# Mutational analysis of a minibinder against an IrrE N-terminal-like domain-containing protein

The target is the IrrE N-terminal-like domain-containing protein from *Turneriella parva*.

Target sequence: MAGGLAAECEKLERSPESRRIWSEFAARYAPTVYPAEVRLCIGKKYFYEVKGGARMASVLDRQRARILLRQRNASQLRHELAHLYLDLAWRVLPYTISEPLANVMQAPPKCNTVLSKKPAASIPERWQARGGASACEIESLVSDLLKAPKEMRDSLPLN

Starting binder sequence: MRRTAREVAEDYVREQGYSRDRLHKTRINIDGEKHPAYAIKTDDDTYAVIFMIDGELNYGRAER

All structures and binding outcomes described here come from computation, and none has been tested by experiment.

## 1. Glu63Arg

Binder Glu63, on strand 4, pairs its backbone with target Arg55, rests against Ala57 and hydrogen-bonds to Gln76. The predicted effect of Glu63Arg is inconsequential, so the starting design remains the running best. Arginine keeps the backbone pairing and lies against both Ala57 and Gln76, suggesting that the main chain matters more here than charge.

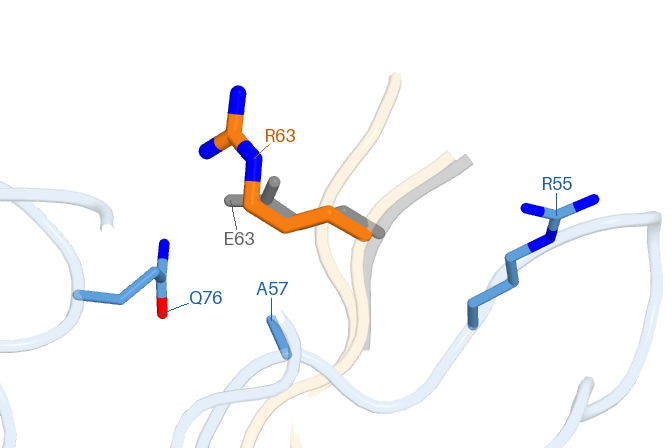
Glu63Arg with target Arg55, Ala57 and Gln76, with the old side chain in gray, the new one in orange and target residues in blue. In every panel, a dashed line is a polar contact in that particular model; the text goes by what most predictions agree on, which may be fewer bonds.

## 2. Gly60Tyr

Binder Gly60, also on strand 4, only grazes target Met56, Ser58 and Val59. Predicted affinity for Gly60Tyr is far lower than for the running best. The variant cannot be placed reliably on the target. Where two backbones approach this closely, there is probably no room for an aromatic ring.

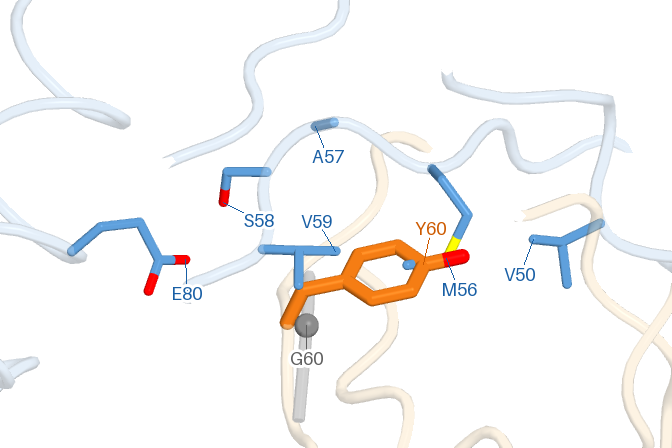
Gly60Tyr laid onto the earlier design's pose, near target Met56, Ser58 and Val59.

## 3. Asp11Ser/Ala62Leu

Binder Asp11, on helix 1, brushes target Thr96, while Ala62, on strand 4, sits against target Met56. Asp11Ser/Ala62Leu likely makes a looser binder than the running best. No dependable binding mode emerges. Leucine may crowd Met56, but its effect cannot be separated from that of the serine.

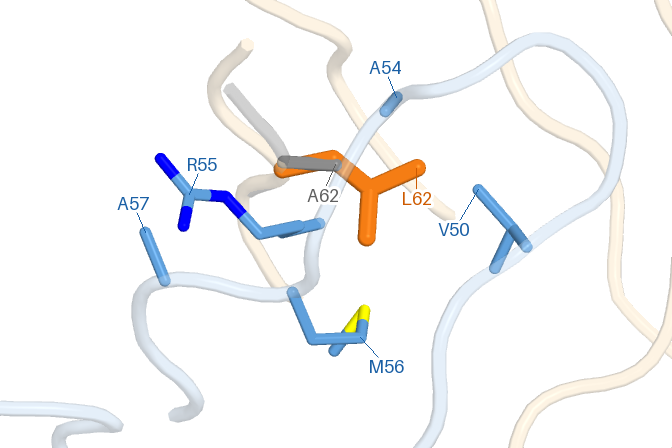
Ala62Leu with target Ala54, Arg55, Met56 and Ala57.

## 4. Arg61Lys/Ala62Ile

Binder Arg61, on strand 4, pairs its backbone with target Ala57 and Ser58. It also lies against His79, hydrogen-bonds to His79 and Gln106, and forms a salt bridge with Glu99. Its neighbor Ala62 touches target Met56. The Arg61Lys/Ala62Ile variant is modelled to engage the target less strongly than the running best. Its placement is uncertain, and although a bulkier residue at 62 is again a suspect, either mutation could be responsible.

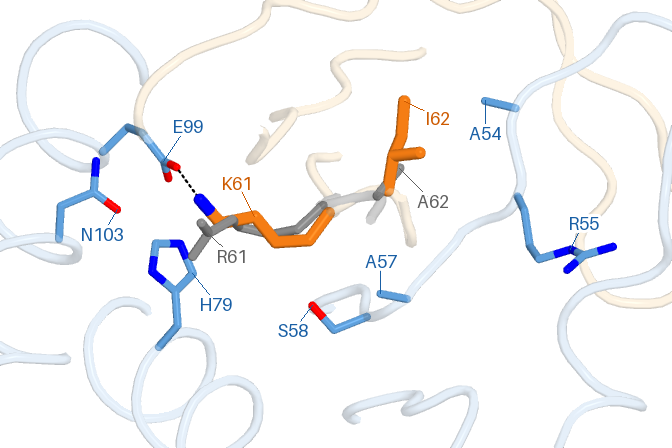
Arg61Lys/Ala62Ile with target Ala57, Ser58, His79 and Glu99.

## 5. Asn29Ala/Arg61Thr

Binder Asn29, on strand 1, skims target Tyr46, Phe47 and Tyr48, while Arg61 reaches His79, Glu99 and Gln106. Asn29Ala/Arg61Thr is predicted to be highly beneficial and becomes the running best.

Ala29 rests on target Tyr48 and forms a backbone hydrogen bond with it. Thr61 keeps the pairing with Ala57 and Ser58 but gives up all of arginine's longer-range contacts, and binder Arg64 leaves target Ala54. Threonine favors strand geometry and may let the two backbones settle together, although this variant alone cannot apportion the gain.

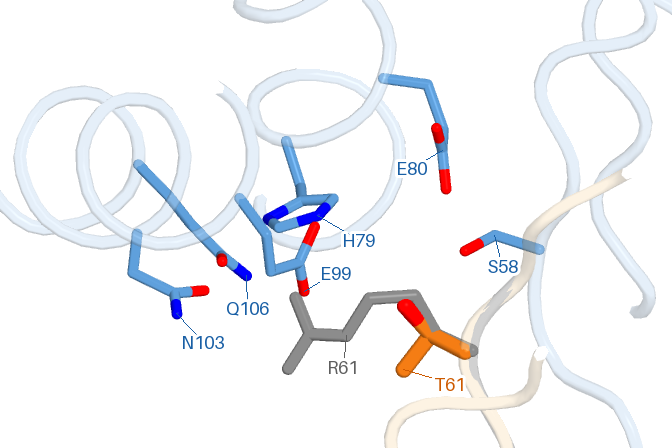
Arg61Thr with target Ser58, His79, Glu99 and Gln106.

## 6. Ala29Leu/Thr61Glu

Binder Ala29 meets target Tyr48, and Thr61 pairs with target Ala57 and Ser58. With Ala29Leu/Thr61Glu, computed affinity falls far below that of the running best. No reliable complex is obtained. Glutamate could be repelled by target Glu80, or leucine could obstruct the approach to Tyr48.

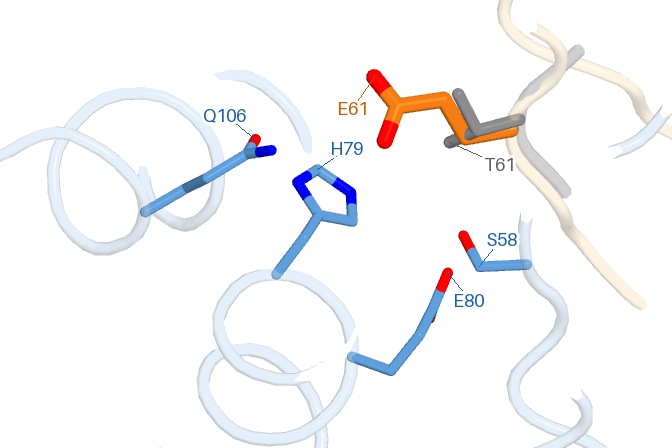
Thr61Glu with target Ser58, His79, Glu80 and Gln106.

## 7. Arg27Ile

Binder Arg27, on strand 1, holds target Ala54 through a backbone hydrogen bond. Arg27Ile is expected to give a tighter binder and is adopted as the running best.

Isoleucine preserves that bond and adds a hydrophobic contact with target Val50. Elsewhere, binder Thr61 gains a hydrogen bond to target Ser58, and binder Glu63 a salt bridge with target Arg55. A branched, nonpolar side chain plausibly suits both the strand and the valine opposite it.

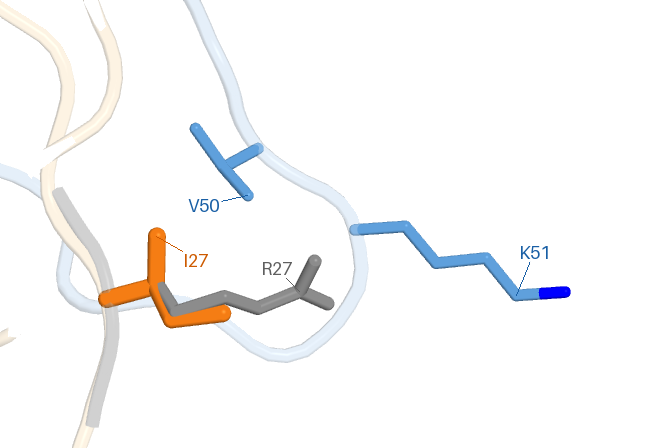
Arg27Ile with target Val50 and Lys51.

## 8. Ala48Trp

Binder Ala48, on strand 3, makes only glancing contact with target Tyr95. In the model, Ala48Trp engages the target far less strongly than the running best.

Tryptophan lies against Tyr95 and Glu99 and hydrogen-bonds to the latter. However, binder Tyr12, Ile30 and Ile50 lose their contacts with target Pro100, Phe47 and Tyr95, respectively. The indole seems to act as a wedge, making its own contacts at the expense of an established fit.

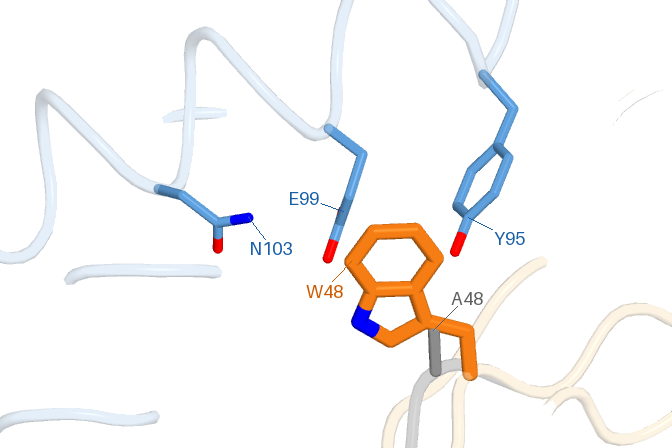
Ala48Trp with target Tyr95, Glu99 and Asn103.

## 9. Lys34Glu/Thr42Lys

On binder strand 2, Lys34 leans on target Val50, and Thr42 has no consistent partner. Lys34Glu/Thr42Lys is computed to be inconsequential and is not retained.

Glu34 stays on Val50 and hydrogen-bonds to target Tyr48, while Lys42 forms a salt bridge with target Glu99 and a hydrogen bond with Asn103. The hydrogen bond from binder Thr61 to target Ser58 disappears. The new polar interactions may do little more than offset this loss and the cost of shedding water.

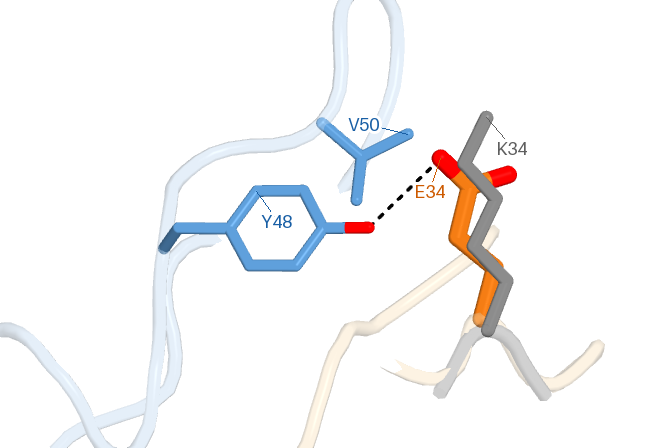
Lys34Glu with target Tyr48 and Val50.

## 10. Glu56Arg

Binder Glu56, on strand 4, lies against target Gln63. Predicted affinity for Glu56Arg is similar to that of the running best, which stands. Arginine makes the same contact, so this neutral partner appears content with a long side chain of either charge.

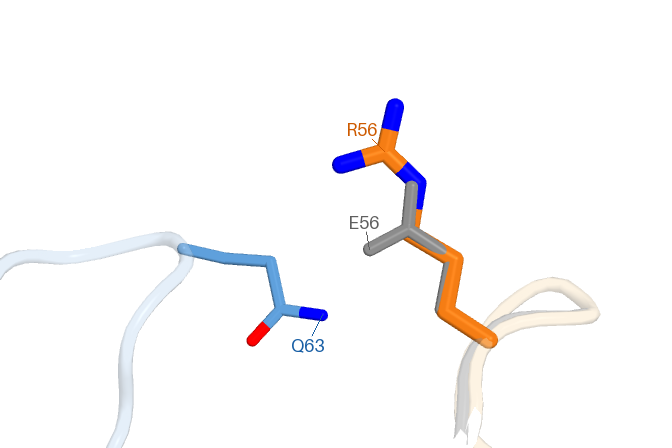
Glu56Arg with target Gln63.

## 11. Ala29Gly

The methyl group of binder Ala29 rests on target Tyr48. Ala29Gly likely makes the binder neither tighter nor looser, and alanine is kept. Glycine forms a backbone hydrogen bond with Tyr48, and binder Lys34 now touches that tyrosine too. The methyl group therefore seems dispensable.

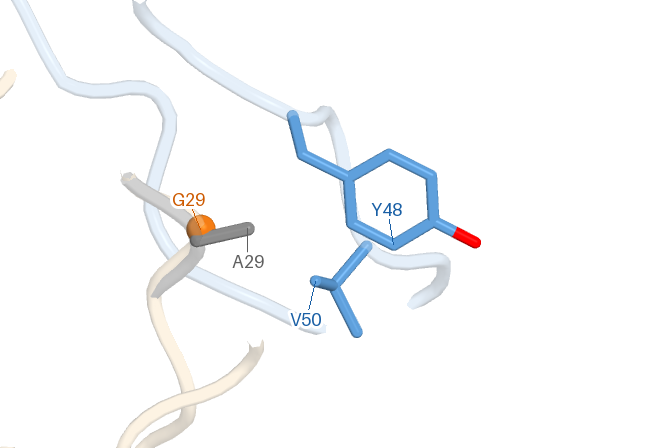
Ala29Gly with target Tyr48 and Val50.

## 12. Asp11Tyr/Asp31Leu

Binder Asp11 lightly touches target Thr96. Asp31, in a binder loop, bonds to the backbone of target Tyr46 and forms salt bridges with target Arg64 and Arg66. The Asp11Tyr/Asp31Leu variant is predicted to bind far less strongly than the running best.

Tyr11 settles on Thr96 and hydrogen-bonds to the backbone of target Asn159. Leu31 keeps the bond to Tyr46 and contacts target Arg66 and Leu68, but both salt bridges are gone. Binder Thr61 also loses a hydrogen bond to target Ser58, and Glu63 its salt bridge with target Arg55. Removing an acid from a basic patch is a plausible cause, though the tyrosine may share responsibility.

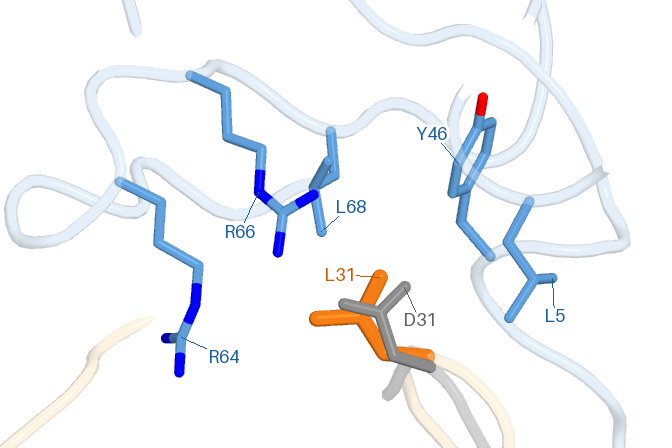
Asp31Leu with target Tyr46, Arg64, Arg66 and Leu68.

## 13. Glu15Ala/Ala62Leu

Binder Glu15, on helix 1, lies against target Thr96, and Ala62 against target Met56. The computed verdict on Glu15Ala/Ala62Leu is strongly detrimental.

Ala15 no longer holds the target, whereas Leu62 touches both Ala54 and Met56. Binder Thr26 gains contact with target Ala54 and Phe51 with Met56, while Thr61 hydrogen-bonds to the Ser58 backbone. These contacts do not readily explain so large a decline. Every variant that enlarges position 62 fares worse, which hints at crowding, but each carries a second mutation.

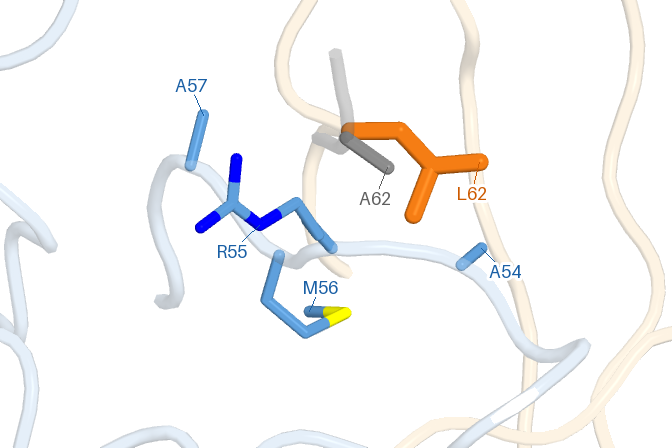
Ala62Leu with target Ala54, Arg55, Met56 and Ala57.

## 14. Ile28Leu

Binder Ile28, on strand 1, is seated against target Met56. Expected affinity for Ile28Leu is far lower than for the running best. The variant finds no well-defined position on the target. Because the two residues are isomers, shape is the likely cause: branching next to the backbone may both support the strand and fit the methionine.

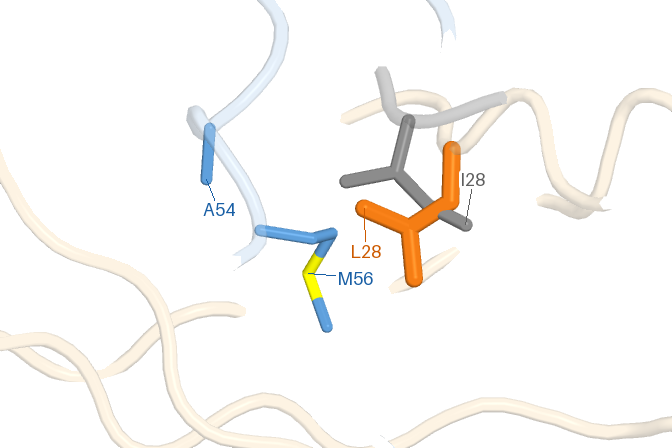
Ile28Leu with target Ala54 and Met56.

## 15. Gln16Trp/Lys34Ser

Binder Gln16, on helix 1, just reaches target Pro100, while Lys34 rests on target Val50. Gln16Trp/Lys34Ser likely makes a much looser binder than the running best.

Trp16 spreads over target Pro100, Arg130 and Gly131 and hydrogen-bonds to the Thr96 backbone, but Ser34 scarcely meets Val50. Lysine and glutamate are both long enough to cover that valine, so shortening position 34 may be costly. An awkward fit of the tryptophan is also possible.

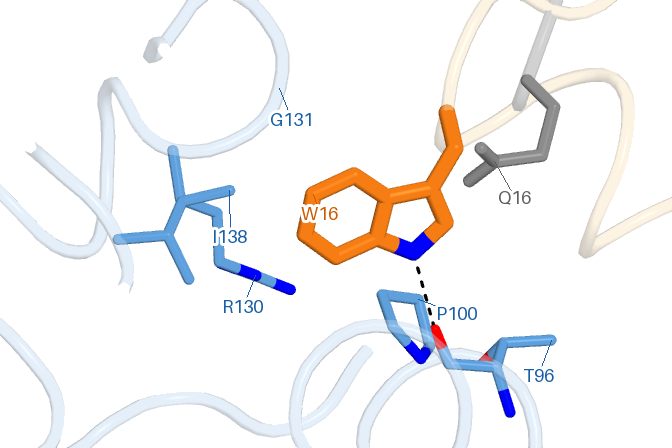
Gln16Trp with target Thr96, Pro100, Arg130 and Gly131.

## 16. Ile53Arg

Binder Ile53, on strand 3, has only marginal contact with target Gln63. Ile53Arg is modelled to engage the target more strongly and becomes the running best.

Arginine forms a salt bridge with target Asp61, and binder Asp54 gains a backbone hydrogen bond to target Gln63 and a salt bridge with target Arg64. Some like charges also come close: Arg53 approaches target Arg64 and Arg66, and binder Asp31 approaches target Asp61. The favorable pairings apparently outweigh these repulsions, making better use of this charged surface than isoleucine does.

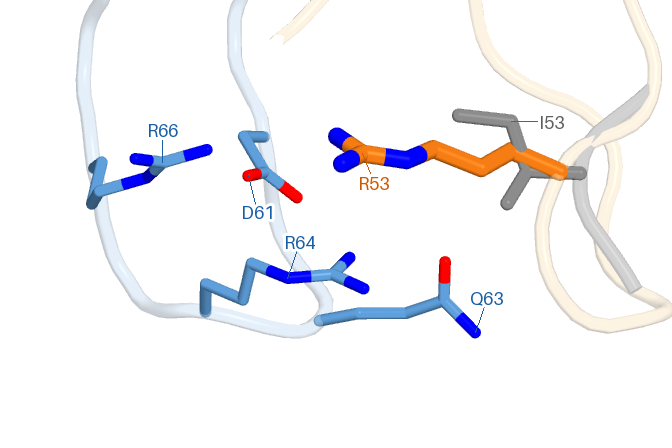
Ile53Arg with target Asp61, Gln63, Arg64 and Arg66.

## 17. Ala29Asn

Binder Ala29 still sits against target Tyr48, and Ala29Asn restores the starting residue. Its predicted effect is inconsequential, so alanine stays. Asparagine contacts Tyr48 as well. This tolerance suggests that Arg61Thr supplies most of the gain in variant 5, although the reversion is made in a later background.

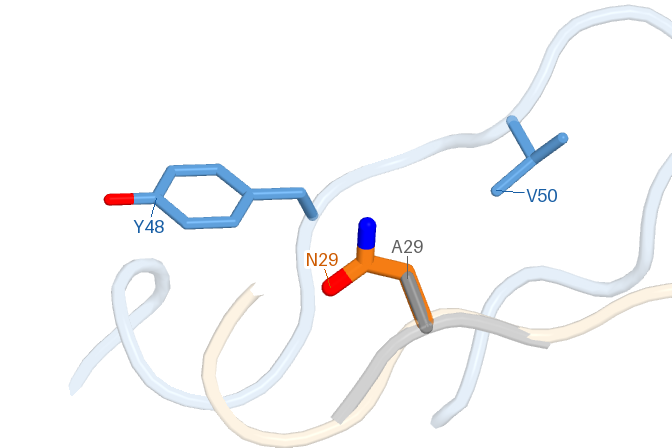
Ala29Asn with target Tyr48 and Val50.

## The resulting design and what the target favors

The best design overall carries Arg27Ile/Asn29Ala/Ile53Arg/Arg61Thr. Its interface is modelled with confidence, and it is predicted to bind far better than the starting design.

Final binder sequence: MRRTAREVAEDYVREQGYSRDRLHKTIIAIDGEKHPAYAIKTDDDTYAVIFMRDGELNYGTAER

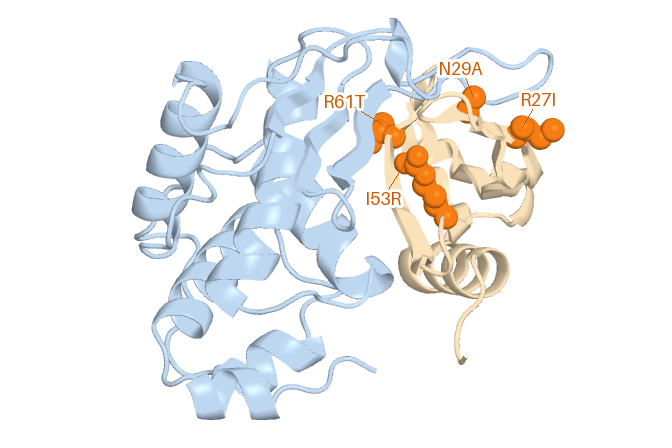
The final complex, with the target in pale blue, the binder in pale orange and side chains that differ from the start as orange spheres.

The predictions favor a binder that pairs backbone to backbone with the target, through strand 4 at target Arg55, Ala57 and Ser58 and through positions 27 and 31 at target Ala54 and Tyr46. On strand 4, they favor glycine at 60 and, less certainly, threonine at 61 and alanine at 62. Hydrophobic contacts call for particular shapes, with isoleucine at 27 against target Val50 and isoleucine at 28 against Met56. A long side chain at 34 also appears useful for covering Val50.

Binder Val8, Tyr12, Ile50 and Tyr59 gather around target Tyr95 in the final model, with Glu15 on Thr96, and alanine at 48 seems to leave them room. At the charged patch formed by target Asp61, Arg64 and Arg66, the predictions favor arginine at binder position 53, with Asp31 and Asp54 as partners for the target's arginines.

Positions 56 and 63 tolerate charge reversal, and position 29 accepts glycine, alanine or asparagine. The predictions argue against aromatic bulk at 48 or 60 and leucine at 28. On the weaker evidence of paired mutations, they also discourage enlarging position 62, shortening position 34 or removing the acid at 31.